# Side-chain changes in a minibinder against a bacteriophage protein

The binder covers a surface of its target, a bacteriophage protein, where a helix lies beside several strands. Leucines, valines and a tryptophan make much of this surface hydrophobic, with charged side chains and exposed backbone nearby.

Target sequence: MMRNTAKLQLGFSPLSKKIMLAKMRDVDGGRLRVGNDPGRDVTNEAAQLVWQLVMAEGGEISWGLDDGSQMVLRAEKQVWNDGLRT

Starting binder, 91 residues: MKQNKKAAKEIEDVQEELDEDDSDDEAEKVVKKVEKVLNKYASKKIQRLFRNAVRIAKDMYEKGKDDGWPSLAILIMIAINFILFFLKVSA

Co-folded model of the target and the binder:
Amino acid sequence: MMRNTAKLQLGFSPLSKKIMLAKMRDVDGGRLRVGNDPGRDVTNEAAQLVWQLVMAEGGEISWGLDDGSQMVLRAEKQVWNDGLRT
Amino acid sequence: MKQNKKAAKEIEDVQEELDEDDSDDEAEKVVKKVEKVLNKYASKKIQRLFRNAVRIAKDMYEKGKDDGWPSLAILIMIAINFILFFLKVSA
């Protein structure tokens, strides 16, 4: 029995640099958009949720990879002083 | 020993139950199903991360719903996809 059911998934569009939430199904070699679902741009929402989650974890989330290295997400709230340049 | 791959597969099945048009009650049912899978297969760290992600999603929904923010179902889907990323990368 083949599982071919579409489900809402996040995808990154490299041309527009947007994070899209759309119905996709897993196929050989990747994921395909299905149906007439145009998708929803959720870039701001995803960034906000992830930022707040990292801050709730103390400003850093890390996890180990199979090769012994570590992947790290960091976030901070910068306090701007008027007149400073980034 | 936790089984992140099994958790990810079961959570992907739960994702099929949620659509962007679903009510707040349907989104909450999906959250509880995901929590149940995570309790069975995932580390306490991942369980905490999902719990916090859901709390943040609900807070964003309540604060933003008058400003055109997406439905709770959409915000929960974002949280679920983030947890799936963790489960797949940590394997």

All structures here are models, and every statement about binding is a computed prediction, not a measurement. Each mutant is compared with the parent sequence, the best design up to that point. Residues belong to the binder unless marked as the target's.

## A53S + F82S

What do serines at A53 in helix 3 and F82 in helix 4 do?

Predicted binding is about the same, so the parent sequence stays. Both serines merely graze the target, whereas A53 rests on target L53 and F82 on target V50, L53 and L73. New contacts, including F86 against target L53, may compensate.

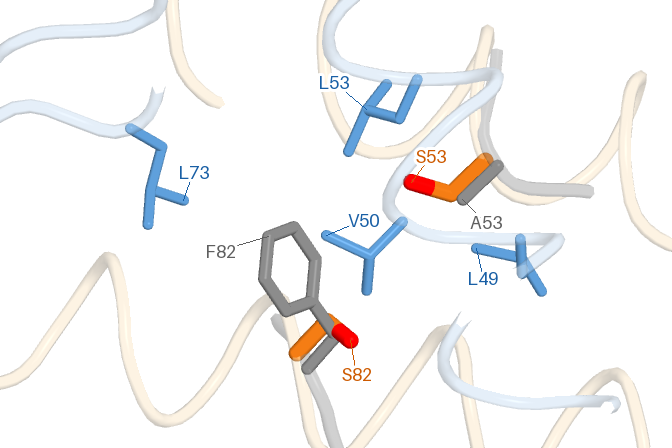
F82S and A53S, with old side chains gray, new ones orange, and target L49, V50, L53 and L73 blue. Only one of the repeated predictions is pictured each time, with dashes for its possible hydrogen bonds; only those that persist from model to model count as bonds in the text.

## E12Y + K45S

How does E12Y in helix 1 fare with K45S in helix 3?

The pair is predicted to be neutral and is not kept. Y12 only brushes target K7, which E12 lies against, and S45 loses a hydrogen bond to the target S62 backbone. Neither contact appears essential.

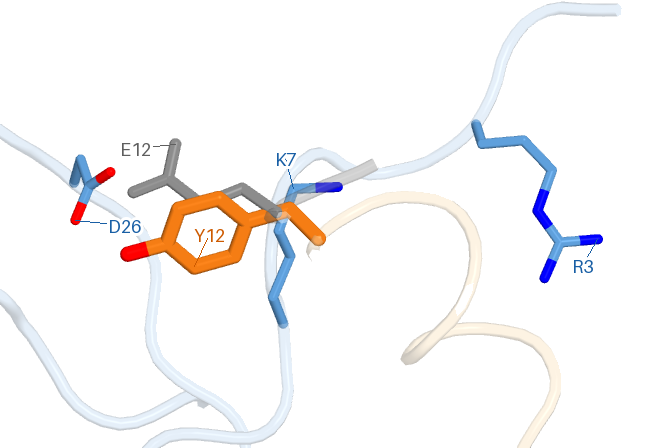
E12Y beside target R3, K7 and D26.

## E12Y + I56H

What if E12Y comes with I56H in helix 3?

Predicted binding is weaker, and the mutant is dropped. Y12 keeps contact with target K7, but H56 retains only target Q52, losing target L49 and L53. Since E12Y also appears in a neutral pair, the likelier cause is polar histidine leaving both leucines uncovered.

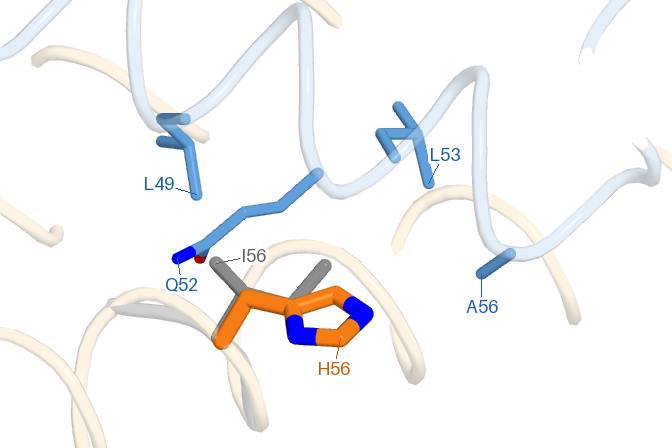
I56H with target L49, Q52, L53 and A56.

## I56V + I78E

What follows from I56V together with I78E in helix 4?

The predicted loss is large, and the parent sequence stays. The mutant cannot be placed reliably on the target. I78 normally nestles among target V42, E45, A46 and L49, where glutamate would probably bury a charge beside another acid. The shorter V56 could also contribute.

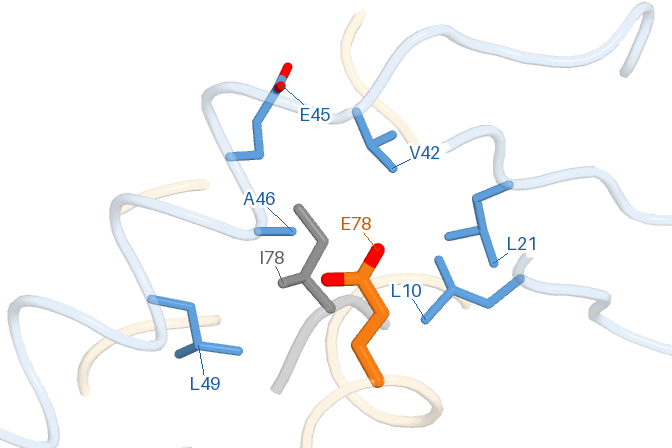
I78E with target L10, L21, V42, E45, A46 and L49.

## E16Y + E20S

Does replacing E16 in helix 1 with tyrosine, and loop residue E20 with serine, matter?

The predicted effect is neutral, and neither change is kept. Y16 extends from target K7 to target T5 and A6 and hydrogen-bonds to target D26, while S20 gives up a salt bridge with target R40. These may offset each other.

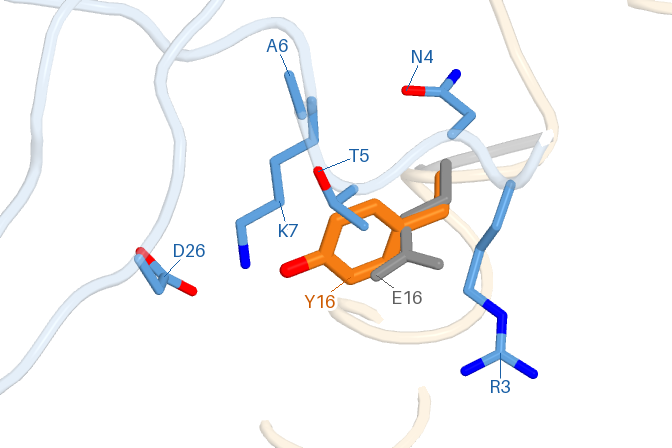
E16Y near target T5, A6, K7 and D26.

## R48K + L49I

What comes of the neighboring helix 3 changes R48K and L49I?

Predicted binding hardly moves, leaving the parent sequence in place. Lysine preserves the positive charge and the salt bridge with target E57. I49 loses touch with that glutamate but still covers target L53.

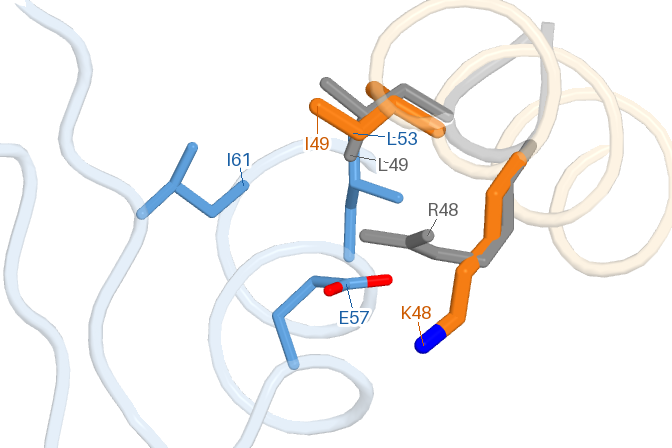
L49I and R48K facing target L53, E57 and I61.

## E20K + F82A

How does the charge reversal E20K combine with F82A?

The combination is predicted to be neutral and is set aside. The salt bridge to target R40 disappears, as do the hydrophobic contacts of position 82. Neighbors again seem to compensate, with K45 and L49 reaching target W63 and F86 reaching target L73.

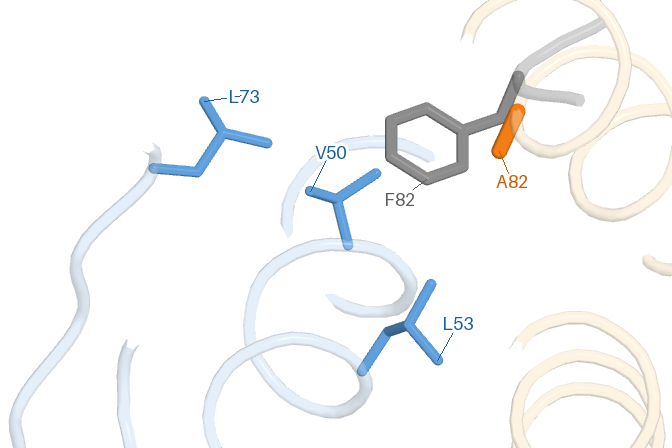
F82A with target V50, L53 and L73.

## D13K + A79V

What happens with D13K in helix 1 and A79V in helix 4?

There is no clear predicted gain or loss, so neither is kept. K13 forfeits a salt bridge with target R3. The larger V79 settles against target L49 as I78 loses that contact, apparently trading one hydrophobic contact for another.

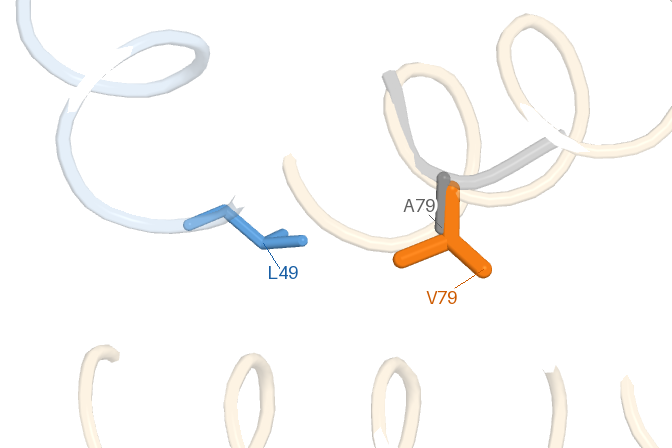
A79V next to target L49.

## W69K + V89T

What is the effect of W69K in a loop and V89T in helix 4?

Predicted binding is stronger, and this mutant becomes the parent sequence. W69 lies against target E45 and Q48, whereas K69 only skims target R40, which gains a hydrogen bond from the G68 backbone. Threonine, similar in size to valine, turns a nonpolar contact with target W63 into a hydrogen bond. Either new bond could contribute.

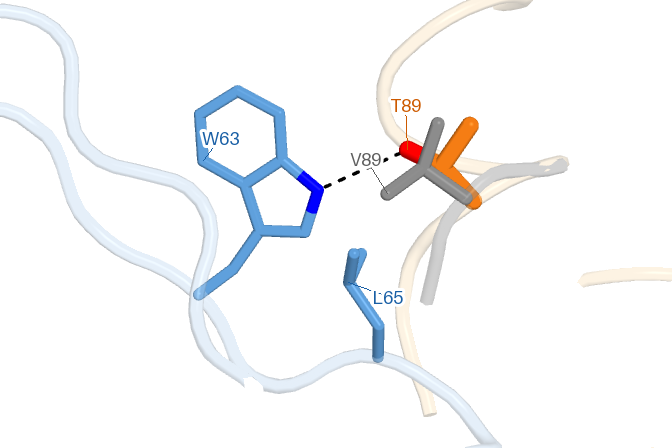
V89T beside target W63 and L65.

## I56F + F86Y

How do the bulkier I56F and F86Y, in helices 3 and 4, fare?

They are predicted to be neutral and go no further. F56 exchanges target L49 for target A56 while holding target Q52 and L53, so it still covers hydrophobic surface. Y86 remains an aromatic partner for target W63.

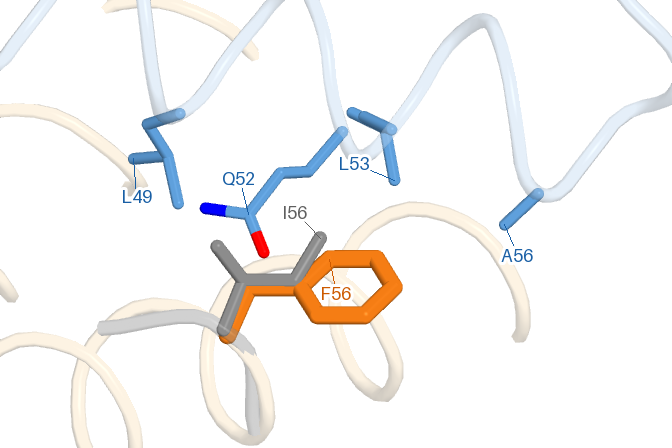
I56F among target L49, Q52, L53 and A56.

## E16T + A53E

What does pairing E16T with A53E do?

Predicted binding is essentially unchanged, as is the parent sequence. T16 keeps target K7 but loses target T5. E53 lies along target L49 and L53, perhaps using its nonpolar stem while its charge stays exposed.

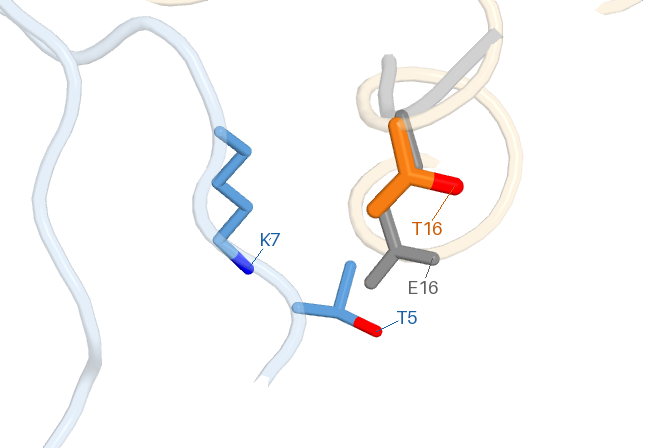
E16T with target T5 and K7.

## M1S + M77A

What happens with M1S at the N-terminus and M77A in helix 4?

The predicted gain is large, and both changes enter the parent sequence. Position 1 makes no lasting contact before or after. A77 still meets target L8 and L21, while N81 gains a hydrogen bond to the target L8 backbone and Q15 reaches target K7. A smaller side chain may let the helix sit closer, though neither change is tested alone.

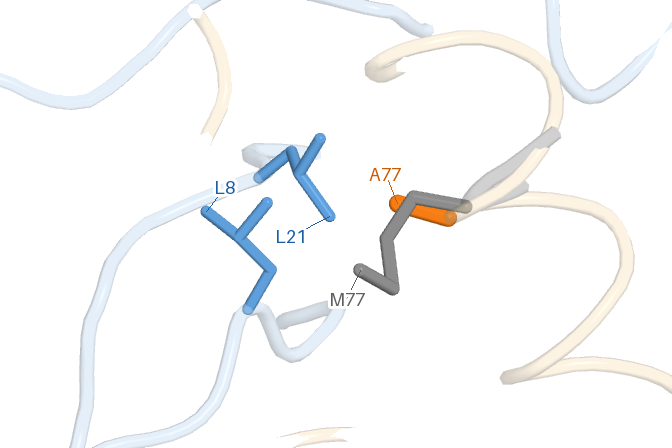
M77A against target L8 and L21.

## M60S + F86L

How does the binder respond to M60S in helix 3 with F86L?

The predicted effect is negligible, and the parent sequence stands. S60 lets go of target E45, Q48 and L49, and L86 keeps target W63 but loses target I61. N52 also loses its hydrogen bond to target E57. The contacts do not explain why this costs so little.

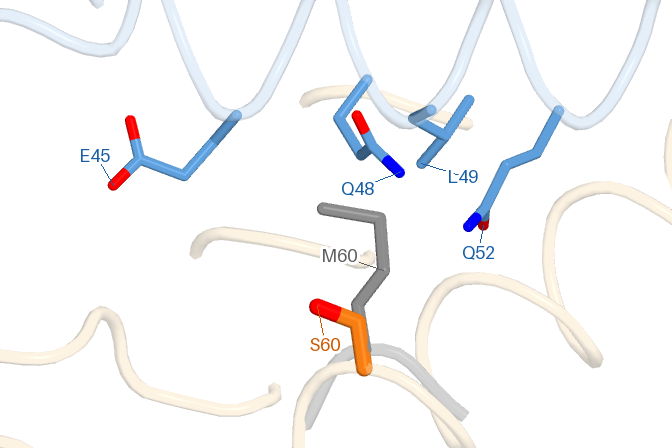
M60S with target E45, Q48, L49 and Q52.

## K45Q + M60L

What about glutamine at K45 and leucine at M60?

Predicted binding stays level, so neither is carried forward. Glutamine can also donate a hydrogen bond and keeps the one to the target S62 backbone. Leucine covers target Q48 and L49 much as methionine does, without reaching target E45.

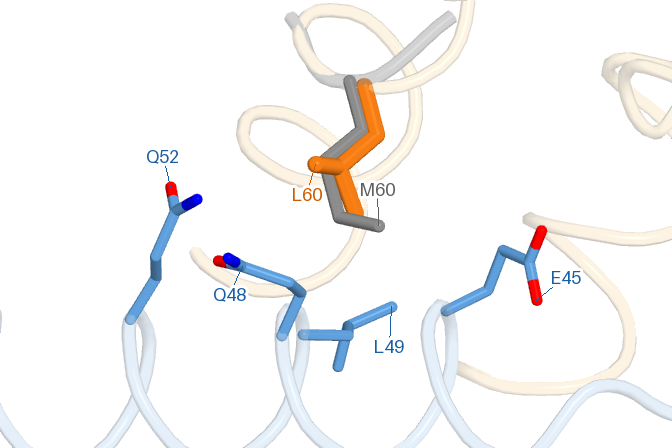
M60L with target E45, Q48, L49 and Q52.

## I56V + F82L

Do the smaller hydrophobic residues of I56V and F82L make a difference?

The pair is predicted to be neutral and is not adopted. V56 holds target L49 and Q52, and L82 shifts from target L53 and L73 to target V50. Tolerance of valine here points to I78E as the cause of the predicted loss with I56V + I78E.

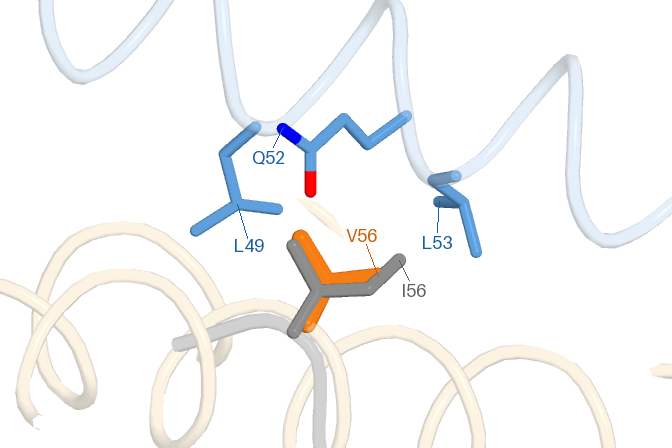
I56V beside target L49, Q52 and L53.

## Q15E + I74Y

What results from Q15E in helix 1 and I74Y in helix 4?

Together they are predicted to weaken binding and are dropped. E15 loses the hydrogen bond to the target L8 backbone, plausibly because glutamate lacks glutamine's amide donor. Y74 still meets target L21 and R40, but its bulk may fit less well. Either change could be responsible.

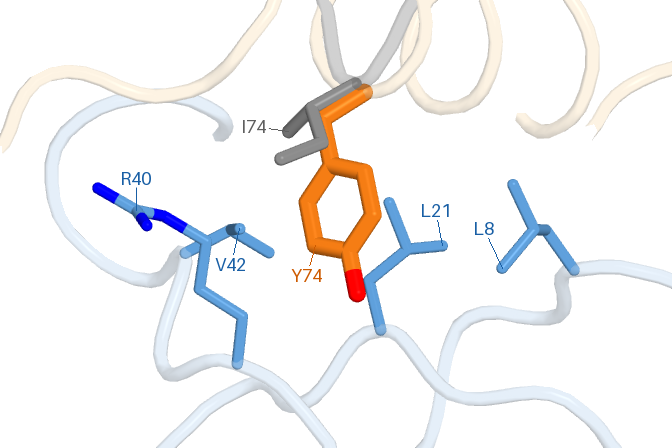
I74Y with target L8, L21, R40 and V42.

## D19Q + I78R

How does the loop change D19Q fare alongside I78R?

Predicted binding is far weaker, so the parent sequence remains. No dependable bound arrangement emerges. D19Q removes the charge that pairs with target K23, but the resemblance to the I78E mutant suggests that the mostly hydrophobic site around I78 rejects either charge.

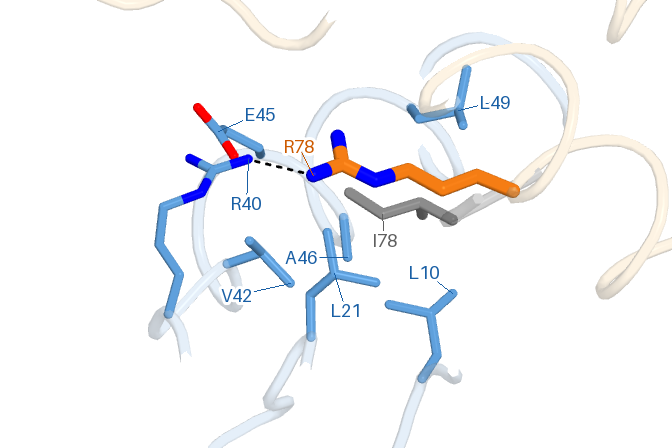
I78R with target L10, L21, R40, V42, E45, A46 and L49.

## I78A + A91K

What if I78 becomes alanine and the C-terminal A91 becomes lysine?

The predicted effect is negative, and the mutant is set aside. A78 only grazes target L10 and L49, probably leaving isoleucine's site underfilled. K91 keeps the backbone hydrogen bond with target G64 but loses target L65, which may add to the cost.

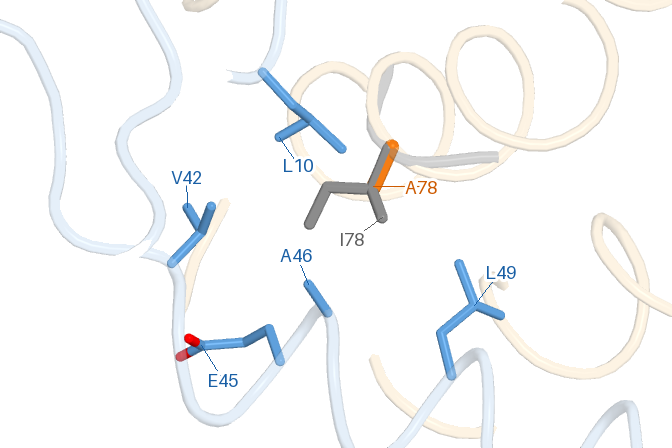
I78A with target L10, V42, E45, A46 and L49.

## D13A + P70N

What do D13A and the loop change P70N bring?

They are predicted to be neutral and are not kept. Position 13 has no persistent contact in either design. N70 hydrogen-bonds to target R40 and E45, but G68 loses its bond to that arginine, so the exchange may be even.

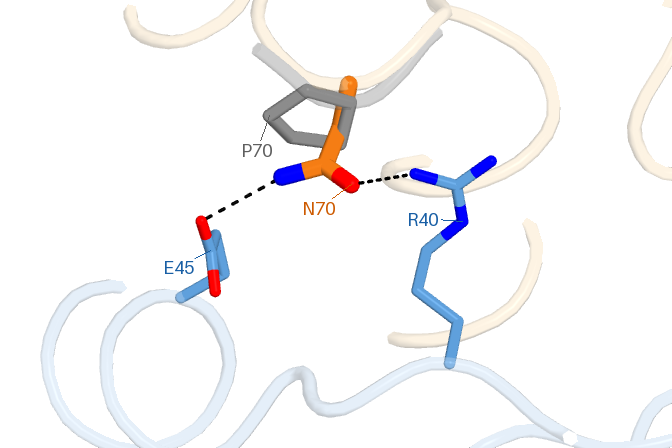
P70N near target R40 and E45.

## The resulting design

The best design carries M1S + W69K + M77A + V89T. Its predicted binding is far stronger than that of the starting binder, and its interface is modeled with confidence.

Final sequence: SKQNKKAAKEIEDVQEELDEDDSDDEAEKVVKKVEKVLNKYASKKIQRLFRNAVRIAKDMYEKGKDDGKPSLAILIAIAINFILFFLKTSA

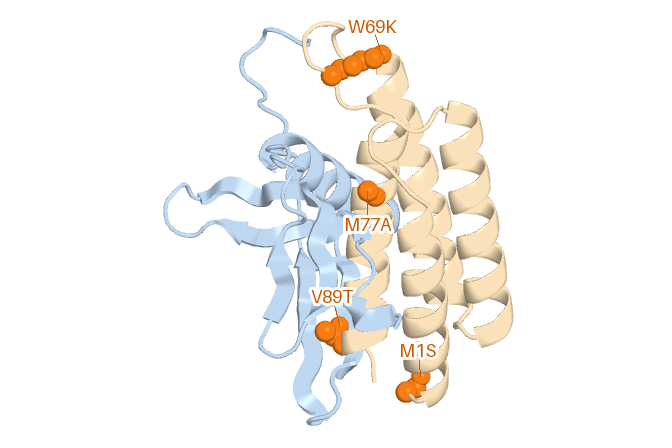
The final complex, with the target pale blue, the binder pale orange and side chains that differ from the start as orange spheres.

## What this target wants from a binder

The predictions favor an interface built around helix 4, with a substantial hydrophobic side chain such as isoleucine at 78. They appear to prefer a small residue at 77, with N81 and Q15 hydrogen-bonding to the target backbone around L8. Lysine at 69 and threonine at 89 are favored as a pair. In helix 3, position 56 accepts isoleucine, valine or phenylalanine, each covering target L49, L53 or both.

Positions 53, 60, 82 and 86 tolerate varied replacements, and several outlying salt bridges seem dispensable. The predictions argue most strongly against a charge at 78. They also disfavor alanine there, histidine at 56 and the combination Q15E + I74Y, although each of these lessons rests on paired changes.